# Reshaping a nanobody against a DUF2378 protein

The starting design is a 124-residue nanobody that lays its three binding loops, the CDRs, across a mostly helical face of a DUF2378 family protein from Archangium. All structures and effects described here come from structure prediction rather than measurement, and real binding may differ.

Target: MPPPREPLVYDVTVEAMFSRALKGRLSPRLKTRVKEAGIDLDAKLKPSYPREVWLRTMRLVVADLYQGVPEERAWFELGERMVDSFSETLMGPAIVGILKLLGPKRALGRMSQTFQHANNYMQSKLEELGPGRFMLWVNEVGISPHFIAGTVSATLRISGATNPRVELSEFDGHQCTYAIFF

Starting nanobody: QVQLQESGGGLVQAGGSLRLSCAASGRTFSILAMGWFRQAPGKEREFVAAILWLLGSTYDADSVKGRFAISRDNAKNTVYLQMNSLKPEDTAVYYCAAGEDVYYLGSERMYDYWGQGTQVTVSS

This is the structural model for those sequences.
């Protein structure tokens, strides 16, 4: 395994969050706070941003938009929103159609590739334990293990799972193992 | 695992047309999207058009909208780029790309496989 590089989050991830997931929810004040934290949402995005810049902006988002919501729930709902917001784009219905054709098992099996397209530091491994029972290990959750759980839960639902459950099995502050049922 | 072979490039007069082809071979069942990118000398590679393989939905860059059309032939595992009303500014190496993901179709980061490129030159 090569040594880790500087952790980066790619422009496509920033755009997905701020231009799609949070469309219509970004006050001028929040935009200013995010700019001060290192991401200028009114300019052309850089190709990537340091993970620490991304983490600071995400904490600002949760603090502003999820006041009064328990933190773990806020992160989970934001993770779900990041995935669900793709259905609201011009290409969204086609993307959802493809995910339904794949089904939840194959959509889950592609999550490692999806993480690698979003940033340069996440890796995951999936183990099937039985019909509809999986363990997903993630080496670095970045923001919150609940944010990742929300993205996984929404992906399963969009791909056809009727009542997916994504539960934290182990978490050490960086690595997280999820127990997944559907 | 997936190999992409472009063809159809060449020299054409401004206002003319060209049709590029890209044949995919190998483990093509995993491909969910295909696209075209181009790179002019001294410029960054830019998105031109993409197609969702299974459903045929397309997405075009603003700079080519109305002039270029991406299409597919499922039986041949081939995608096409029809280029009409060509301008000198369209001169570039055109790359075919294929990806196993469907998010962010306009970003080259989402494409896992790339062809070697085919030169298109539009004379004034």

Numbering runs sequentially along each chain, without an antibody scheme. The nanobody's CDR1 and CDR2 cover a hydrophobic stretch of the target that includes M91, A94, I98, L101 and L102. CDR3 brings tyrosines to the target's V12, A16, F86 and I95, and acidic side chains to its R110, T114 and H117.

Each candidate makes replacements in the nanobody and is compared with the parent, the best design so far.

## L52F and R109M

What happens with a larger side chain in CDR2 and one less charge in CDR3? The predicted effect is strongly negative. In the parent, L52 rests against the target's M91, A94 and I98, while R109 lies along the target's Y10. The candidate has no reliable placement, so neither the ring nor the methionine can be singled out.

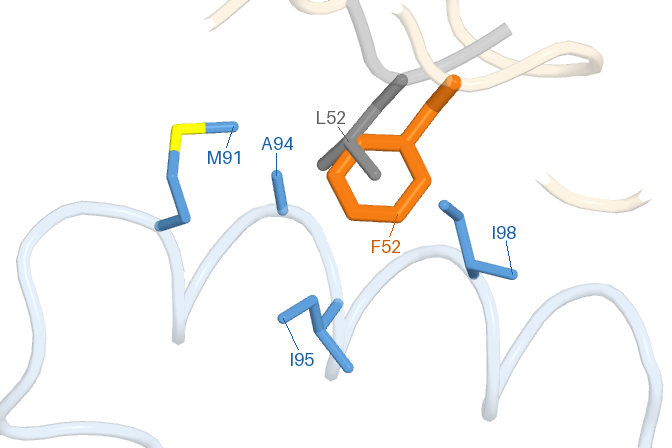
L52F beside the target's M91, A94, I95 and I98, with the old side chain gray, the new one orange and target residues blue. Here and below, any dashes link polar atoms that lie close in one sampled model; the text goes by what most predictions agree on, which may be fewer bonds.

## L52F and R109T

How does the same phenylalanine fare with threonine at 109? Again the predicted effect is large and negative. Threonine is much shorter than arginine and may not reach the target's Y10, but the pose is too uncertain to check. Both candidates add a ring and remove the arginine, leaving the cause open.

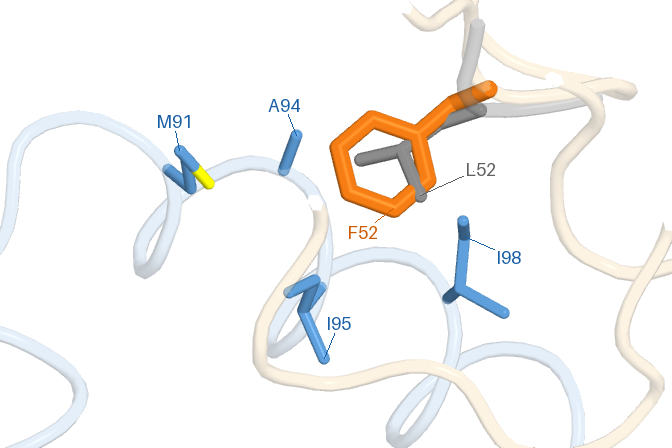
L52F with the target's M91, A94, I95 and I98.

## S57Q and L105K

Do longer polar side chains suit the edge of the interface? The predicted effect is negative. The parent's S57, in CDR2, grazes the target's M91 and A94, and L105, in CDR3, grazes M91. Glutamine and lysine may be awkward neighbors for that nonpolar patch, though the candidate yields no dependable pose to confirm it.

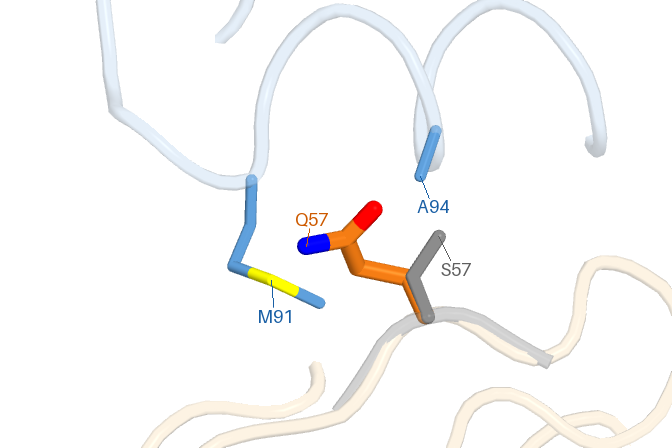
S57Q superimposed on the parent's pose, near the target's M91 and A94.

## V102I and R109S

What if CDR3 gains a carbon at 102 and is trimmed at 109? The pair has a negative predicted effect. V102 sits against the target's I95 and I98, a chemically reasonable home for isoleucine, whereas serine discards most of the side chain that meets Y10. With no clear binding arrangement, suspicion falls on the lost arginine, but only as an inference.

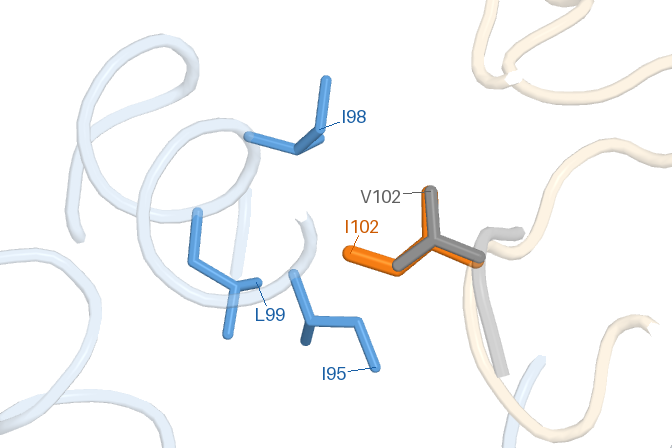
V102I among the target's I95, I98 and L99.

## S107F and R109D

How does CDR3 take an added ring and a reversed charge? The prediction is sharply negative. The parent's S107 only brushes the target's V12, and R109 meets Y10. Aspartate would bring a negative charge near the target's D11, and phenylalanine needs far more room than serine. Either might hurt, and the candidate cannot be placed with confidence.

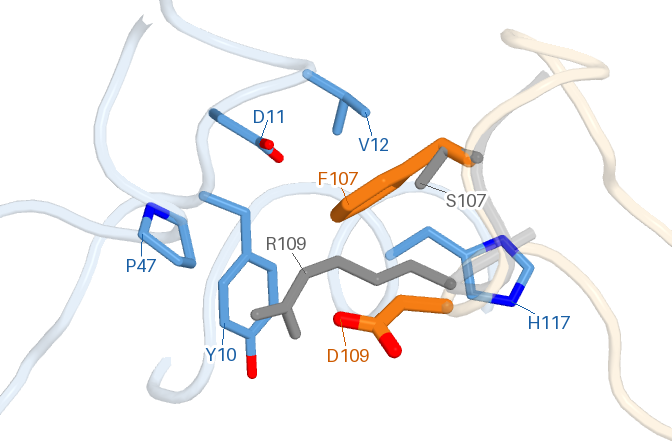
S107F and R109D laid onto the parent's pose, with the target's Y10, D11, V12, P47 and H117.

## D101N and S107Q

Are two amides a match for this part of CDR3? Their predicted effect is strongly negative. The parent's D101 hydrogen-bonds to the target's T114 and H117. Asparagine keeps the shape but loses the charge and swaps an acceptor for a donor, which could upset those bonds. Glutamine also adds bulk near the target's V12, and the unsettled pose cannot separate the two.

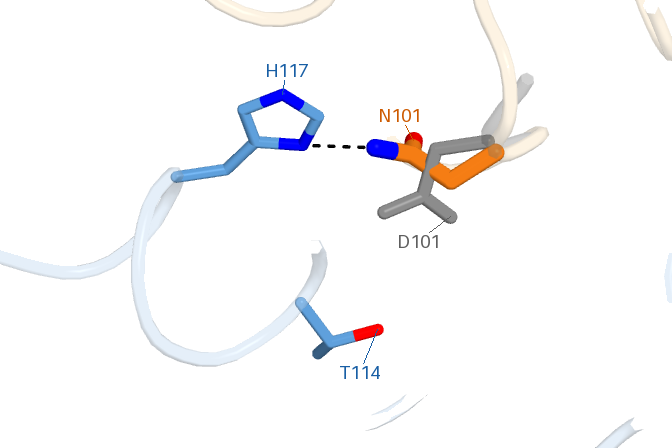
D101N next to the target's T114 and H117.

## T58A and V102I

What does isoleucine at 102 do alongside a smaller CDR2 residue? The predicted effect is positive, and this candidate becomes the parent. I102 keeps valine's contacts with the target's I95 and I98 and also reaches L99. A58 gives up threonine's faint touch on the target's M91. Fuller hydrophobic contact may help, although the alanine could matter too. The result also makes R109S the likelier problem in the earlier V102I pairing.

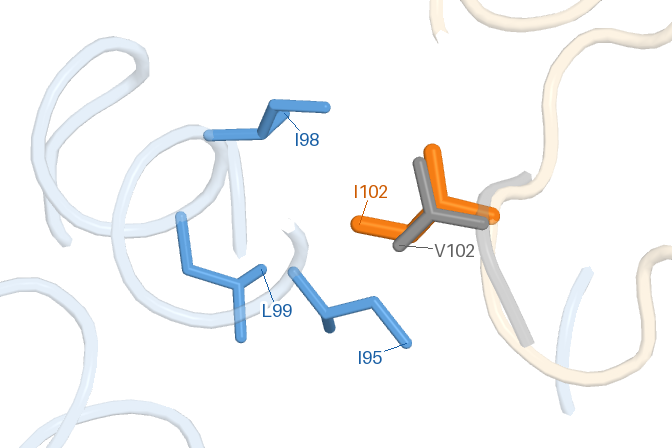
V102I and the target's I95, I98 and L99.

## Y59R and I102P

Can arginine in CDR2 and proline in CDR3 fill these two places? The effect is predicted to be negative. Y59 leans on the target's M91, but arginine finds no lasting partner. Proline only skims the target's I95 and I98 and loses L99. Both replacements thin out hydrophobic contact, and proline may also constrain the loop.

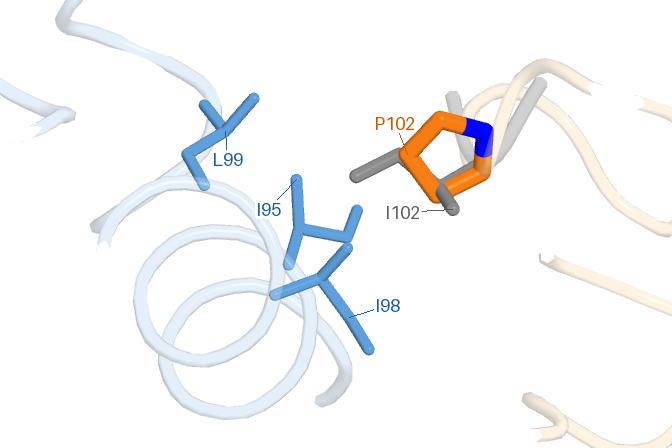
I102P facing the target's I95, I98 and L99.

## L55N and M110I

What comes of a polar residue in CDR2 and a branched one in CDR3? A positive predicted effect carries both replacements forward. L55 lies against the target's A94, G97 and I98. Asparagine retains I98 and forms a hydrogen bond to the backbone of A94, showing that a hydrophobic patch can still offer a polar partner. I110 touches the target's H117 as methionine does, and its share of the gain is unknown.

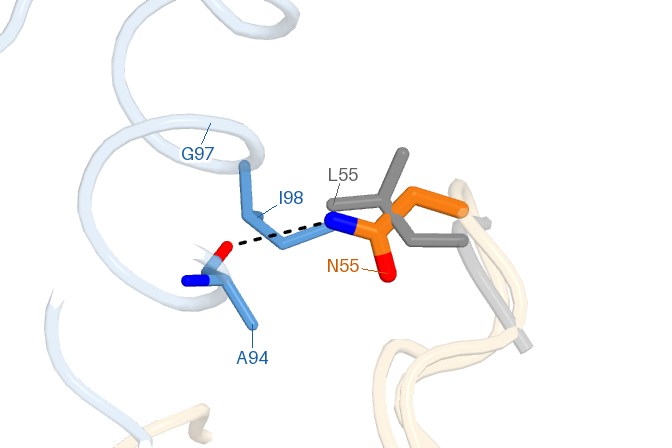
L55N alongside the target's A94, G97 and I98.

## N55G and I110P

What if those same positions become glycine and proline? Here the predicted effect is negative. Without a side chain, G55 loses both the bond to the target's A94 and the contact with I98. P110 still meets the target's H117. The visible loss is at 55, but both replacements also alter backbone flexibility.

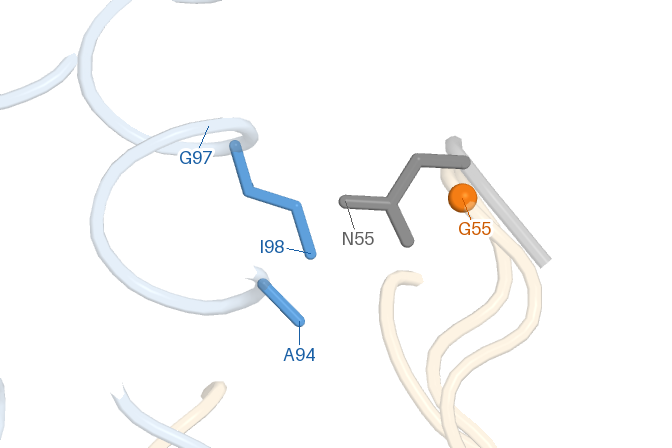
N55G with the target's A94, G97 and I98.

## D101E and I102V

How does CDR3 respond to a longer acid and a return to valine? The predicted effect is positive, giving a new parent. In the outgoing parent, D101 bonds to the target's H117, while E101 reaches both T114 and H117, touching and hydrogen-bonding to each. V102 lets go of the target's L99 but keeps I95 and I98. Glutamate's reach plausibly explains the gain, and the L99 contact appears dispensable.

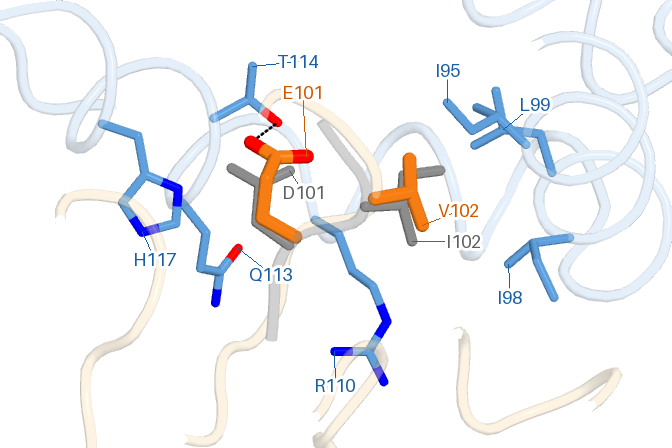
D101E and I102V with the target's I95, I98, L99, R110, Q113, T114 and H117.

## L54I and S57L

Where do two aliphatic replacements in CDR2 lead? They have a large negative predicted effect. I54 touches the target's I98 just as leucine does, and L57 presses more fully against M91 and A94 than serine. Elsewhere, N55 loses its bond to the target's A94 and E101 its bond to H117, while the nanobody's D112 gains bonds to Q113 and H117. The added bulk may shift the whole nanobody, so more local contact need not mean a better fit.

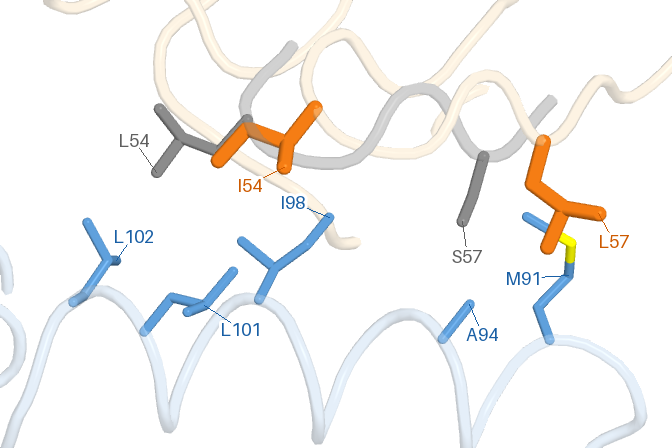
L54I and S57L near the target's M91, A94, I98, L101 and L102.

## V102K and R109F

Can CDR3's positive charge move from 109 to 102? The prediction turns heavily negative. Lysine replaces a valine nestled against the target's I95 and I98, where a charge is probably costly. In this parent, R109 lies on the target's Y10, forms a salt bridge with D11 and bonds to the backbone of P47. Phenylalanine can supply neither polar interaction, and no trustworthy pose emerges.

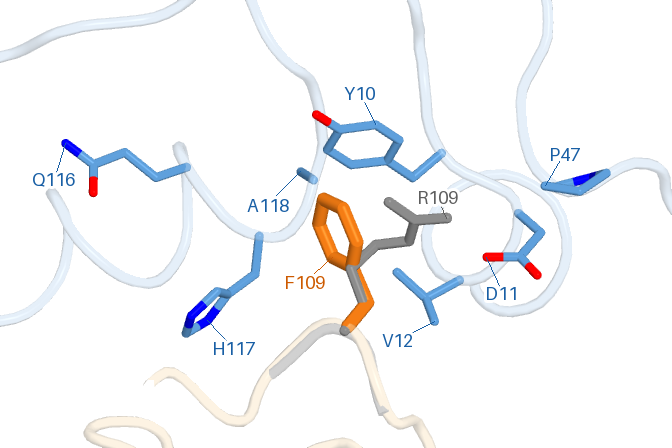
R109F overlaid on the parent's pose, with the target's Y10, D11, V12, P47 and H117.

## L52T and Y59D

How do smaller, more polar residues fare in CDR2? The predicted effect is markedly negative. L52 contacts the target's M91, A94 and I95, whereas threonine touches only I98. D59 still meets the target's M91 but sets a charge against a nonpolar side chain. The nanobody's L54 picks up L101, apparently too little to offset the poorer cover around M91.

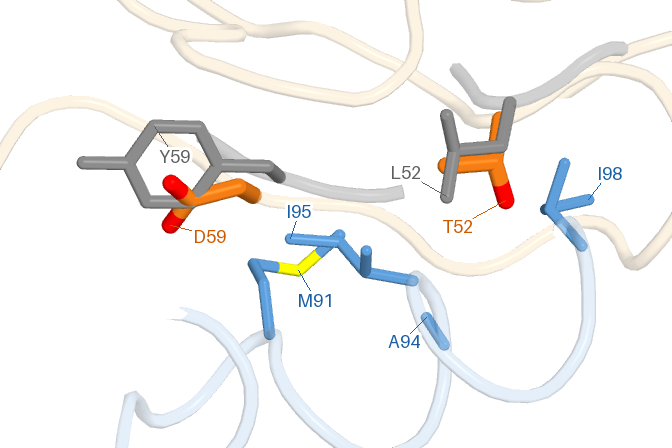
L52T and Y59D by the target's M91, A94, I95 and I98.

## L52Y and Y59L

What if the leucine and tyrosine trade places? The swap has a positive predicted effect and becomes the parent. Y52 keeps the target's M91 and A94 and meets I98 in place of I95, while L59 maintains a nonpolar contact with M91. N55 loses its backbone bond and V102 its contact with I95, so the contacts alone do not explain the gain. A ring can evidently fit at 52 in this setting, which suggests size alone may not account for the L52F results.

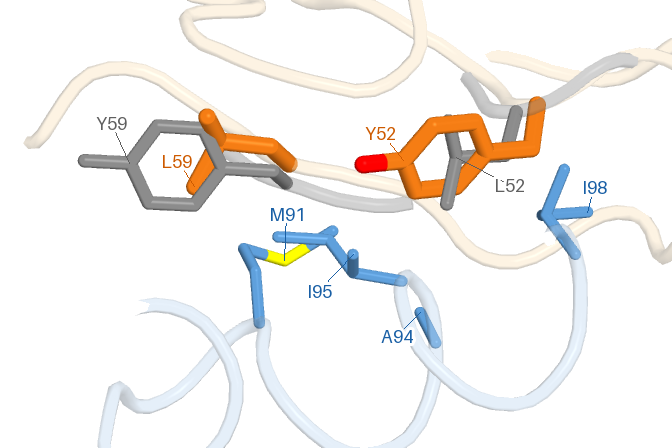
L52Y and Y59L with the target's M91, A94, I95 and I98.

## S30Y and Y103T

What follows from adding a tyrosine to CDR1 and removing one from CDR3? A strongly negative effect is predicted. S30 just grazes the target's R110, and Y30 makes no consistent contact. Y103 spans the target's F86, I95 and T114, while threonine keeps F86 and I95 but loses T114. The smaller side chain probably leaves this space underfilled.

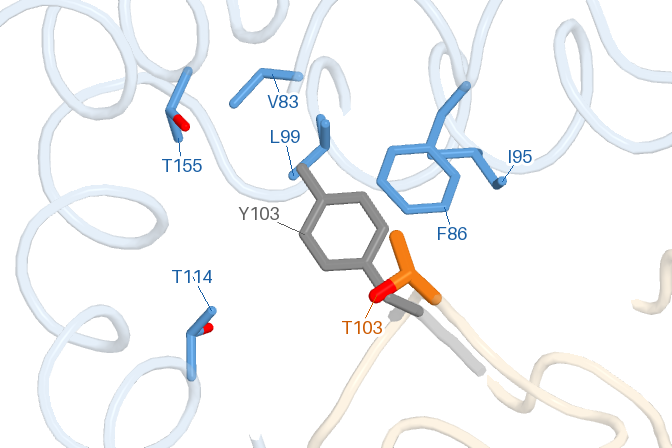
Y103T among the target's V83, F86, I95, L99, T114 and T155.

## Y103A and Y104L

Can aliphatic residues stand in for CDR3's neighboring tyrosines? The predicted effect is negative by a wide margin. A103 retains only the target's F86, dropping I95 and T114. L104 keeps the target's V12 but loses tyrosine's contacts with A16 and F86. New contacts from V102 to I95 and from R109 to V12 do not appear to replace the broad aromatic surface.

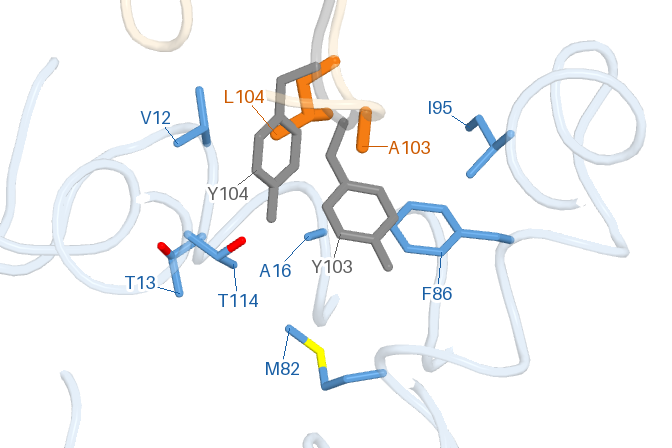
Y103A and Y104L with the target's V12, T13, A16, M82, F86, I95 and T114.

## What this target wants

The best design carries L52Y, L55N, T58A, Y59L, D101E and M110I, with position 102 back at valine. It is predicted to be far better than the start, with a confidently modelled interface.

Final nanobody: QVQLQESGGGLVQAGGSLRLSCAASGRTFSILAMGWFRQAPGKEREFVAAIYWLNGSALDADSVKGRFAISRDNAKNTVYLQMNSLKPEDTAVYYCAAGEEVYYLGSERIYDYWGQGTQVTVSS

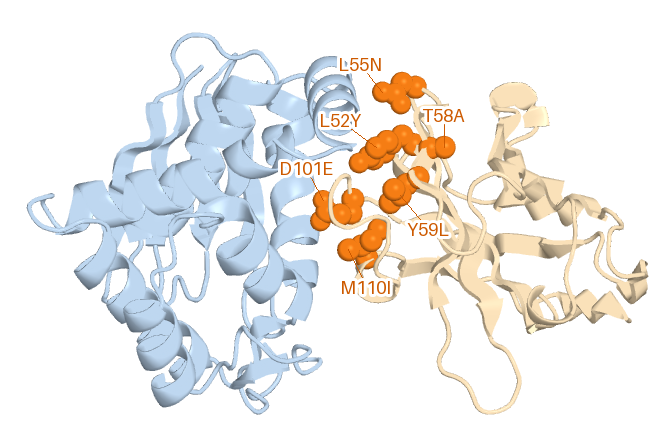
The final complex, with the target pale blue, the nanobody pale orange and side chains that differ from the start as orange spheres.

Because the replacements come in pairs, individual preferences remain inferences. In CDR3, the predictions favor tyrosines at 103 and 104 to cover the target's V12, A16, F86, I95 and T114, and valine or isoleucine at 102 against I98. They favor acids at 100 and 101: the nanobody's E100 pairs with the target's R110 and Q113, and E101 with T114 and H117. Arginine at 109 suits the target's Y10, D11 and P47 backbone, and every candidate that removes it loses a reliable pose.

In CDR2, the predictions favor substantial, largely nonpolar side chains at 52 and 59 over the target's M91, A94 and I98, with tyrosine and leucine the best pairing tried. Asparagine at 55 works beside I98, even without its backbone bond.

The predictions argue against enlarging 57 or 107, neutralizing 101, putting charges at 59 or 102, using proline at 102 or glycine at 55, and shrinking the CDR3 tyrosines.